Designing an antibody against a Leifsonia polyketide cyclase/dehydrase

The target is a polyketide cyclase/dehydrase from Leifsonia: MATNETVLTIDIGASPERVFATLADLDGYPAWLPRTRTSAGGASSAKGTAYTDASLIGTAQGTVREYEPDRLLVFEQAAAPRRSGGSRLAITIRYELTPIDGGTRVVRRGAVSARGLIGIVRPLAAAAIASENRRTLRVLKEHLEQR

The starting antibody Fv, with each chain numbered sequentially, is: VH: QVQLQQSGAELVKPGASVKLSCKASGYDFTDYNMYWVKQRPGQGLEWIGEILPVVGLTNFNEKFKSKATLTVDKSSSTAYMQLSSLTSEDSAVYYCTRDEFLDYWGQGTLVTVSA VL: DIQMTQSPASLSVSVGETVTITCRASENLYKSAAWYQQKQGKSPQLLVYAASNLKDGVPSRFSGSGSGTQYSLKINSLQSEDFGSYYCQHRHDLKITFGGGTKLEIK

Backbone model:
């Protein structure tokens, strides 16, 4: 089993409450992250909430694994991204929020592994996922700092 | 400064192909999708497709899927669109534009298809 | 496919007037709407993204609004440099659609 883990950190000039509310509003993603269509079908965001995520890279089915308001949000999802060579991937996305002077420090921990003992995380799939991760944090900051 | 510099006007015959270029500068080319847009004379804007340069993934308007081919050269920060089997309906200005918000546009390339 | 109607198709107005251009869609766009200005002979330029966010450098007399199926661009106190064509744009299912355009002409 192959695993890729990334840690990205960004400081956002918005309160932890505003950052968490934006990240947790699954049906609201298309407004600020328009290349991705995330949907929970109107379900309230909480631990165990199911969602779908669609982007140029592919589709994923996921759940909210951990939900601690203003502090911690964890998603787990299964995907077969374009450029994966048909491998199914398990993806964990962990957002850790810490108050700082003037805003919030956001730590995004991403883990990607191929499902099954013989699966491989292909380099092009990993590159596409890494690009999406950087874009997500960039546009999140831009969106929240408009206010 | 973000800049998108497009190649010069093309005069081509029906049935031919043409390859248009869009050279990017002032930003990390691989982190932003490139989009292509068609505008016929006196008419509106029509999306052709997009490409993610880091991995070459593309997505097309179905109308253009067999007409256009999108590629990039990461080392020169240049995006390309090839249009095939040209007809008079392909006579238009073609723009490249950056990012999902289409925040910066090239100057456009006029393609004229004439018998 | 989403049906999308931009209105009016053309508008003849005087400098100093206030103008509203609308885009209506057959389905919810989730505020993934943008507005572009194109002056004659020039490339389009982004004015508004995410329904209401003004791009840096765009004069504050421009504003965008809307939610659900209806979105508007408003130009307060029209200036002589504001004449040209305006397009709404949205995304749905990873597809990009432009409105038919509004030609804004001096009266």
């Amino acid at each position: 089993m192959a695993t890729n883990e990334t840690v990205l950190t960004i400081d956002i000039g918005a309160s932890p409450e505003r950052v968490f509310a934006t990240l947790a509003d699954l049906d609201g993603y298309p407004a600020w992250l328009p290349r991705t269509r995330t949907s929970a079908g109107g379900a309230s965001s909480a631990k165990g909430t199911a969602y779908t995520d669609a982007s140029l890279i592919g589709t994923a089915q996921g759940t909210v694994r951990e939900y601690e308001p203003d502090r911690l949000l964890v998603f787990e999802q299964a995907a077969a991204p374009r450029r994966s060579g048909g491998s199914r991937l398990a993806i964990t996305i962990r957002y850790e929020l810490t108050p700082i002077d003037g805003g919030t420090r956001v730590v995004r921990r991403g883990a990607v592994s191929a499902r099954g003992l013989i699966g491989i995380v292909r380099p092009l799939a990993a590159a596409a996922i890494a690009s999406e991760n950087r874009r997500t944090l960039r546009v999140l900051k831009e969106h929240l700092e408009q206010r | 400064q973000v800049q998108l510099q497009q190649s010069g006007a093309e005069l081509v015959k029906p049935g031919a192909s043409v390859k248009l270029s869009c050279k990017a500068s002032g930003y990390d080319f691989t982190d932003y999708n490139m989009y292509w847009v068609k505008q016929r004379p006196g008419q509106g804007l029509e999306w052709i497709g997009e490409i993610l340069p880091v991995v070459g993934l593309t997505n097309f308007n179905e109308k253009f899927k067999s007409k256009a081919t999108l590629t990039v050269d990461k080392s020169s920060s240049t995006a390309y669109m090839q249009l095939s089997s040209l007809t008079s309906e392909d006579s238009a200005v073609y723009y490249c534009t950056r990012d999902e918000f289409l925040d910066y546009w090239g100057q456009g390339t006029l393609v004229t298809v004439s018998a | 496919d989403i049906q999308m109607t931009q209105s009016p198709a053309s508008l003849s107005v005087s400098v100093g007037e206030t103008v509203t251009i609308t885009c209506r869609a057959s389905e919810n766009l989730y505020k993934s709407a943008a507005w572009y200005q194109q002056k004659q002979g020039k490339s389009p330029q982004l004015l508004v993204y995410a329904a209401s966010n003004l791009k840096d450098g765009v004069p504050s007399r421009f504003s965008g609004s809307g939610s659900g199926t209806q979105y508007s661009l408003k130009i307060n106190s029209l200036q002589s440099e504001d004449f040209g064509s305006y397009y709404c744009q949205h995304r749905h299912d990873l597809k990009i659609t432009f409105g038919g355009g509004t030609k804004l002409e001096i009266k």

All structures and binding changes here are computed predictions, not experimental observations.

The first trial is heavy D31Q + N59F + E100K. D31 in CDR-H1 forms a salt bridge with target R134, N59 in CDR-H2 rests on target L56, and E100 in CDR-H3 pairs with target R135. The set is predicted to weaken binding greatly, so the start remains the running best. No reliable pose emerges. Losing two acids and placing a lysine near arginines is a plausible cause, but no swap is isolated.

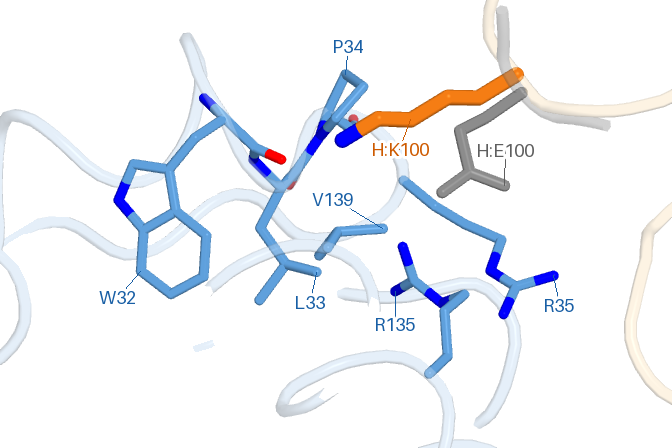
Heavy E100K is overlaid on the earlier pose near target P34, R35 and R135, with the old side chain gray, the new one orange and the target blue. Throughout, dashed lines are the polar contacts of just the one model drawn; the discussion ignores those that don't recur across predictions.

Trial 2 combines heavy V55D with light Y30I + L94V. V55 in CDR-H2 lies against target L124 and A128, Y30 in CDR-L1 against target P30, and L94 in CDR-L3 against target S55. Predicted binding diminishes sharply, and the swaps are dropped. The pose is again uncertain. A charge on that nonpolar helix surface is probably costly, though the light swaps may contribute.

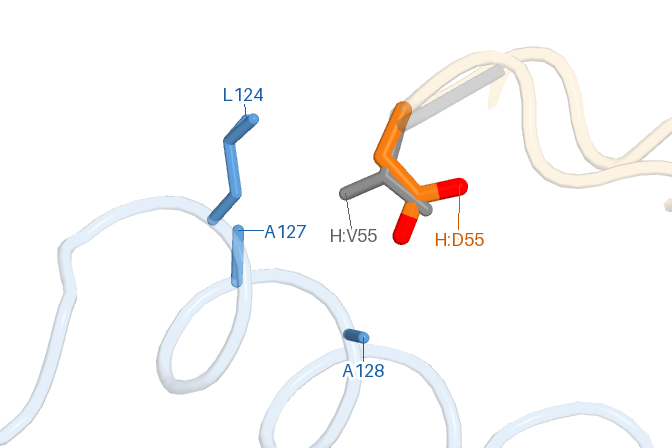
Heavy V55D is overlaid on the earlier pose beside target L124, A127 and A128.

Trial 3 is light S32A, at a CDR-L1 serine that grazes target P30. It is predicted to strengthen binding and becomes the running best. Alanine settles against P30, whose nonpolar ring likely suits a methyl group better than a hydroxyl.

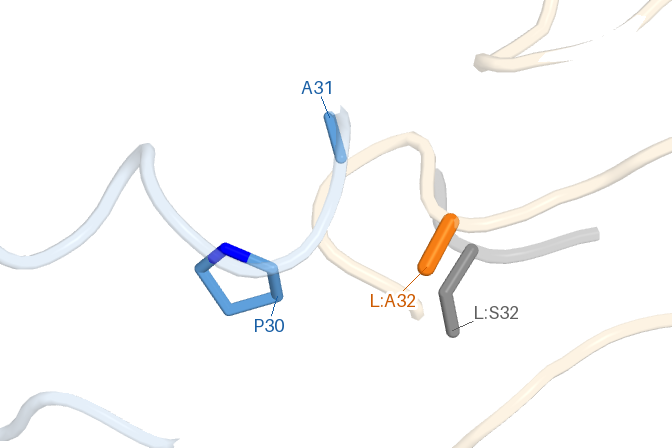
Light S32A is shown with target P30 and A31.

Trial 4, light Y30R, replaces the tyrosine lying on target P30. Predicted binding holds steady, and tyrosine stays. Arginine keeps that contact and adds a salt bridge to target D27, but repulsion from nearby target R37 may cancel the benefit.

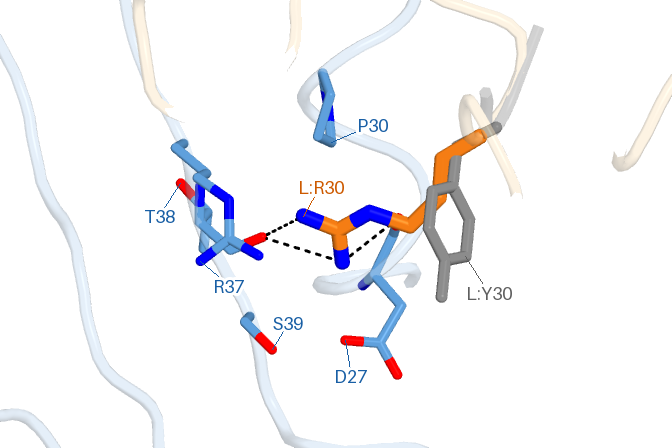
Light Y30R is shown among target D27, P30, R37 and T38.

Trial 5 tries heavy F101W in CDR-H3, where phenylalanine touches target W32 and P34. The swap is predicted to weaken binding and is set aside. Tryptophan keeps only P34, and hydrogen bonds to target R138, H143 and Q146 disappear elsewhere. The larger ring may shift the fit in this setting.

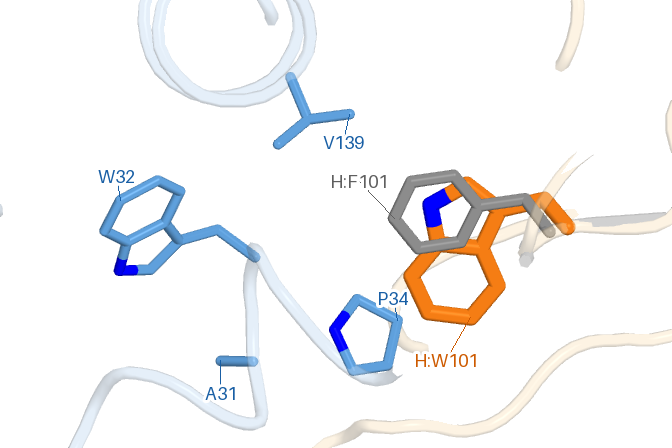
Heavy F101W is shown near target W32 and P34.

In trial 6, light H92Y changes a CDR-L3 histidine with no stable target contact. Binding is predicted to stay about level, so the swap is not kept. Tyrosine reaches target P30 and hydrogen bonds to target R37, but losses elsewhere, including light Y30's contact with P30, may offset this.

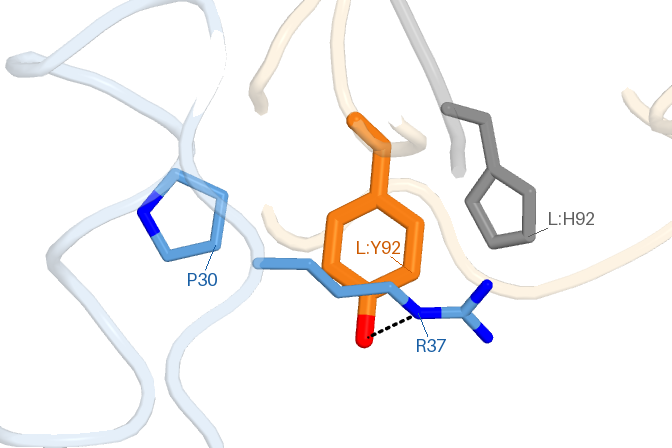
Light H92Y is shown with target P30 and R37.

Trial 7 is heavy D99E, lengthening a CDR-H3 acid that pairs with target R135 and R138. Predicted binding hardly moves, and aspartate remains. Glutamate pairs with target R35 instead, apparently an even trade among arginines.

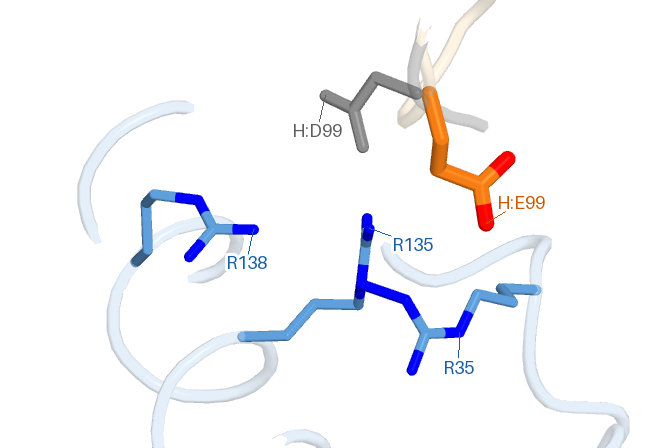
Heavy D99E is shown among target R35, R135 and R138.

Trial 8, light R91L, replaces a CDR-L3 arginine resting on target P34. This is predicted to boost binding, giving a new running best. Leucine keeps the P34 contact, and light H92 now leans on target R37. Removing a positive charge beside this arginine-rich loop while preserving nonpolar contact probably helps.

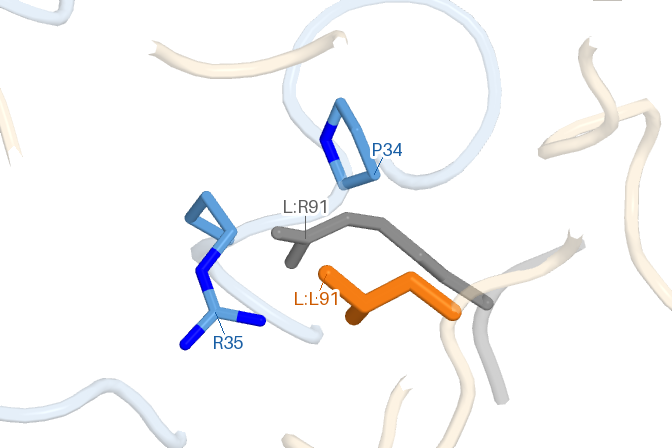
Light R91L is shown beside target P34 and R35.

Trial 9 returns to heavy F101W, now with light L91 present; the phenylalanine still touches target W32 and P34. This time predicted binding is essentially unchanged, and the running best stands. Tryptophan again keeps only P34, but the hydrogen bond losses of trial 5 are not repeated. Its cost seems to depend on its surroundings.

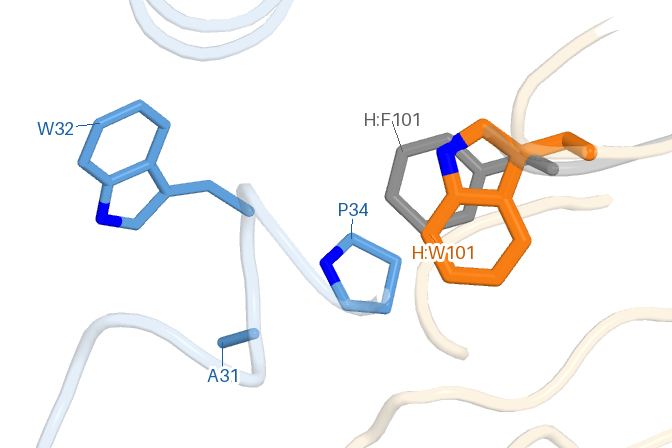
Heavy F101W is shown with target A31, W32 and P34.

Trial 10 joins heavy L52Y + D103G with light Y30H. L52 in CDR-H2 skims target L56, I57 and S131, D103 in CDR-H3 has no lasting contact, and Y30 lies on target P30. Together they are predicted to diminish binding severely and are discarded. Y52 gains hydrogen bonds to target S131 and E132, while G103 stays out of contact, H30 leaves P30, and heavy D31 loses its salt bridge to target R134. The bulkier tyrosine may displace its neighbors, but the blame cannot be divided.

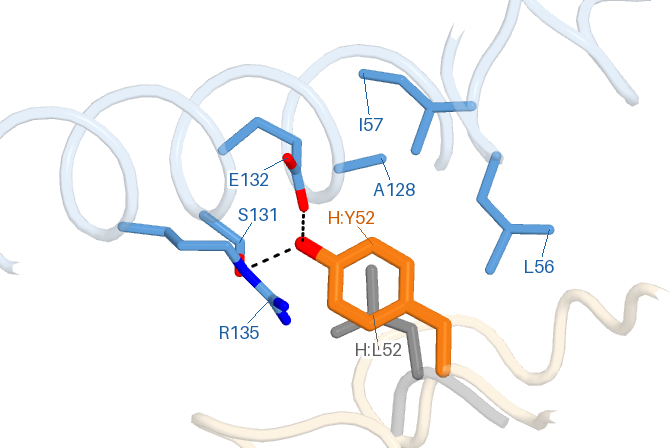
Heavy L52Y is shown among target L56, I57, S131 and E132.

Trial 11 is heavy E100W. The glutamate touches target L33, P34, R35 and V139, hydrogen bonds to the R35 backbone and pairs with target R135. The swap is predicted to weaken binding drastically and is rejected. With no dependable pose, the reason is inferred: a bulky, neutral ring cannot replace the salt bridge and may not fit.

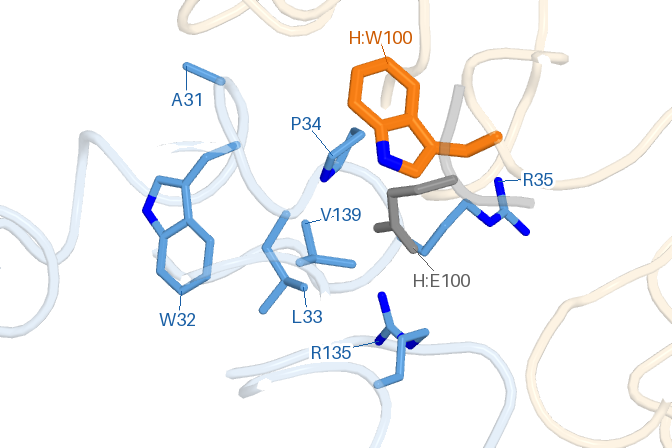
Heavy E100W is overlaid on the earlier pose near target P34, R35, R135 and V139.

Trial 12 combines heavy E100D + F101W with light H92Y. E100 holds the contacts just described, F101 touches target W32 and P34, and H92 now hydrogen bonds to target R37. The combination is predicted to strengthen binding and becomes the running best. D100 pairs with both target R135 and R138, W101 rests on P34, and Y92 lies against target P30 and R37. Light L91 trades P34 for a backbone hydrogen bond with target R35. The double salt bridge is an appealing explanation, since neither aromatic swap helped alone, but E100D is never tested separately and the three may cooperate.

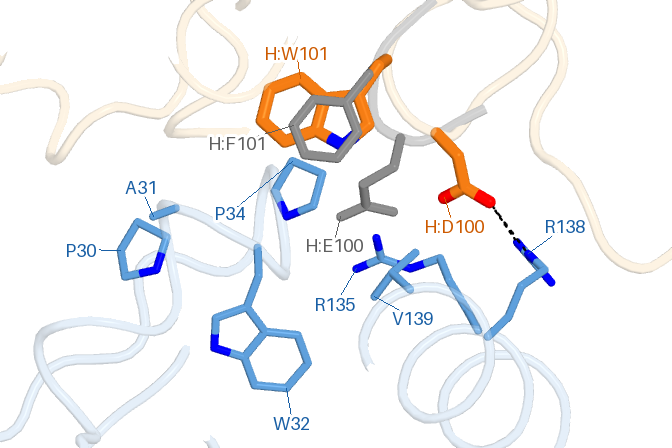
Heavy E100D + F101W is shown with target P34, R135, R138 and V139.

In trial 13, heavy L57A shortens a CDR-H2 leucine nestled among target L56, I57, R82 and R83. Predicted binding weakens greatly, so leucine stays. Alanine only brushes L56, suggesting that this patch needs a larger hydrophobic side chain to fill it.

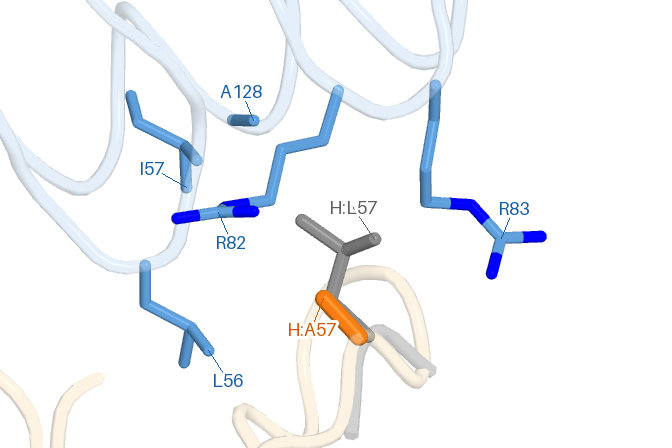
Heavy L57A is shown among target L56, I57, R82 and R83.

Trial 14, light I96Q, alters a CDR-L3 residue in faint contact with target R35. It is predicted to leave binding much the same and is not adopted. Glutamine lies against R35 and heavy D100 gains a salt bridge to it, perhaps balanced by heavy E50 losing contact with target L56.

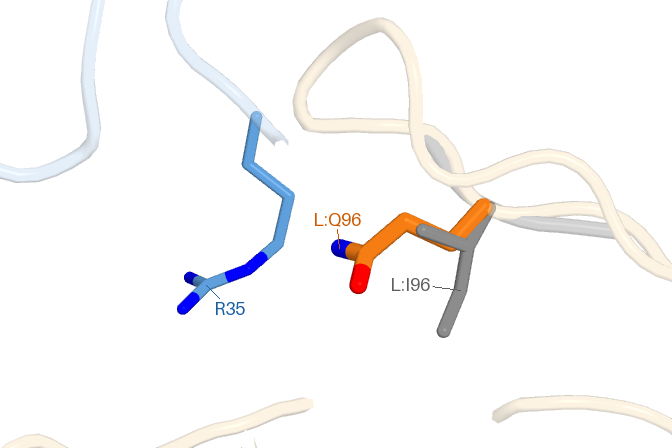
Light I96Q is shown beside target R35.

Trial 15 tests heavy N59F alone, at an asparagine that now only skims target R35 and L56. It is predicted to diminish binding sharply and is dropped. Phenylalanine contacts L56, but heavy L57 loses target R82, so the ring may crowd an important neighbor. This swap could also have contributed to the first trial's result.

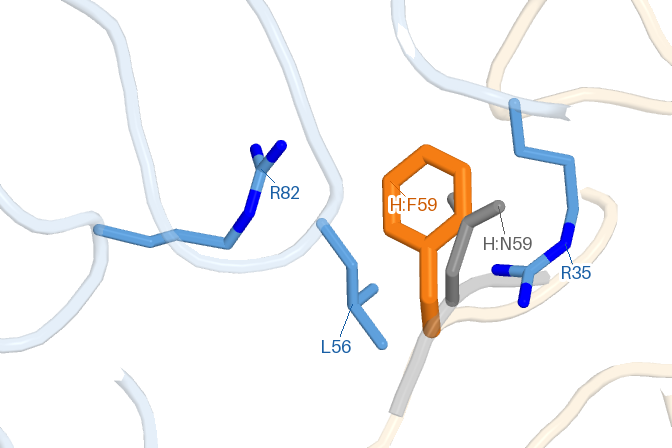
Heavy N59F is shown near target R35, L56 and R82.

Trial 16 is heavy D99S, at an aspartate now only marginally touching target R35 and R135. Predicted binding is little changed, and the running best is retained. Serine makes no lasting contact, and the acid is probably dispensable because heavy D100 engages target R135 and R138.

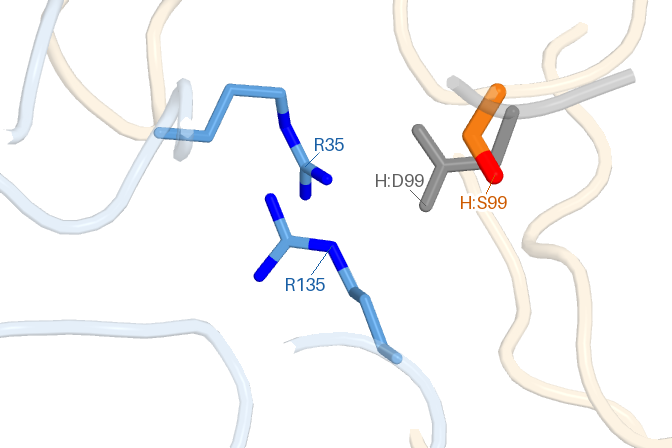
Heavy D99S is shown with target R35 and R135.

The overall best comes from trial 12 and is predicted to bind far more strongly than the start, with a confidently modelled interface. It carries heavy E100D + F101W and light S32A + R91L + H92Y: VH: QVQLQQSGAELVKPGASVKLSCKASGYDFTDYNMYWVKQRPGQGLEWIGEILPVVGLTNFNEKFKSKATLTVDKSSSTAYMQLSSLTSEDSAVYYCTRDDWLDYWGQGTLVTVSA VL: DIQMTQSPASLSVSVGETVTITCRASENLYKAAAWYQQKQGKSPQLLVYAASNLKDGVPSRFSGSGSGTQYSLKINSLQSEDFGSYYCQHLYDLKITFGGGTKLEIK

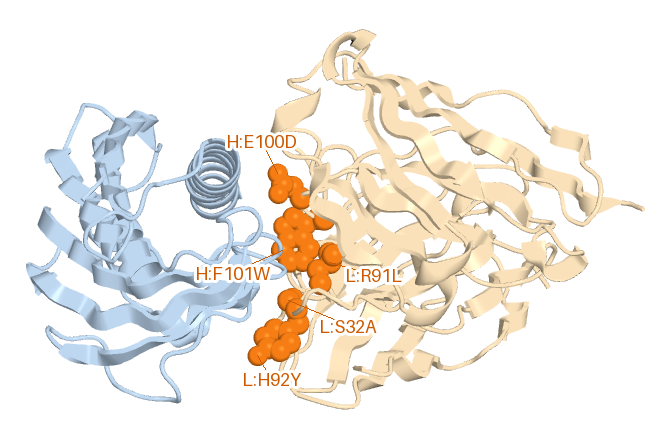
The final complex shows the target in pale blue, the antibody in pale orange and the changed side chains as orange spheres.

The predictions favor a binder that meets this target's arginines with acids: heavy D100 for target R135 and R138, heavy D31 for target R134, heavy E50 for target R35 and light D93 for target R37. Of these, position 100 has the most direct support, though the last two were never varied. Nonpolar contacts carry much of the rest. Heavy L57 fills the patch around target L56 and I57, heavy V55 meets the helix at target L124 and A128, and an aromatic at heavy 101 covers target P34. The light chain does best with a small nonpolar residue at 32 against target P30 and leucine rather than arginine at 91.

The predictions argue against shrinking heavy L57 or placing bulky rings at heavy 59 or 100. Less certainly, since these came in combinations, they disfavor lysine at heavy 100, an acid at heavy 55 and tyrosine at heavy 52. Extra contacts at light 30, 92 or 96 bring no predicted gain alone, so judge each new contact together with what it displaces.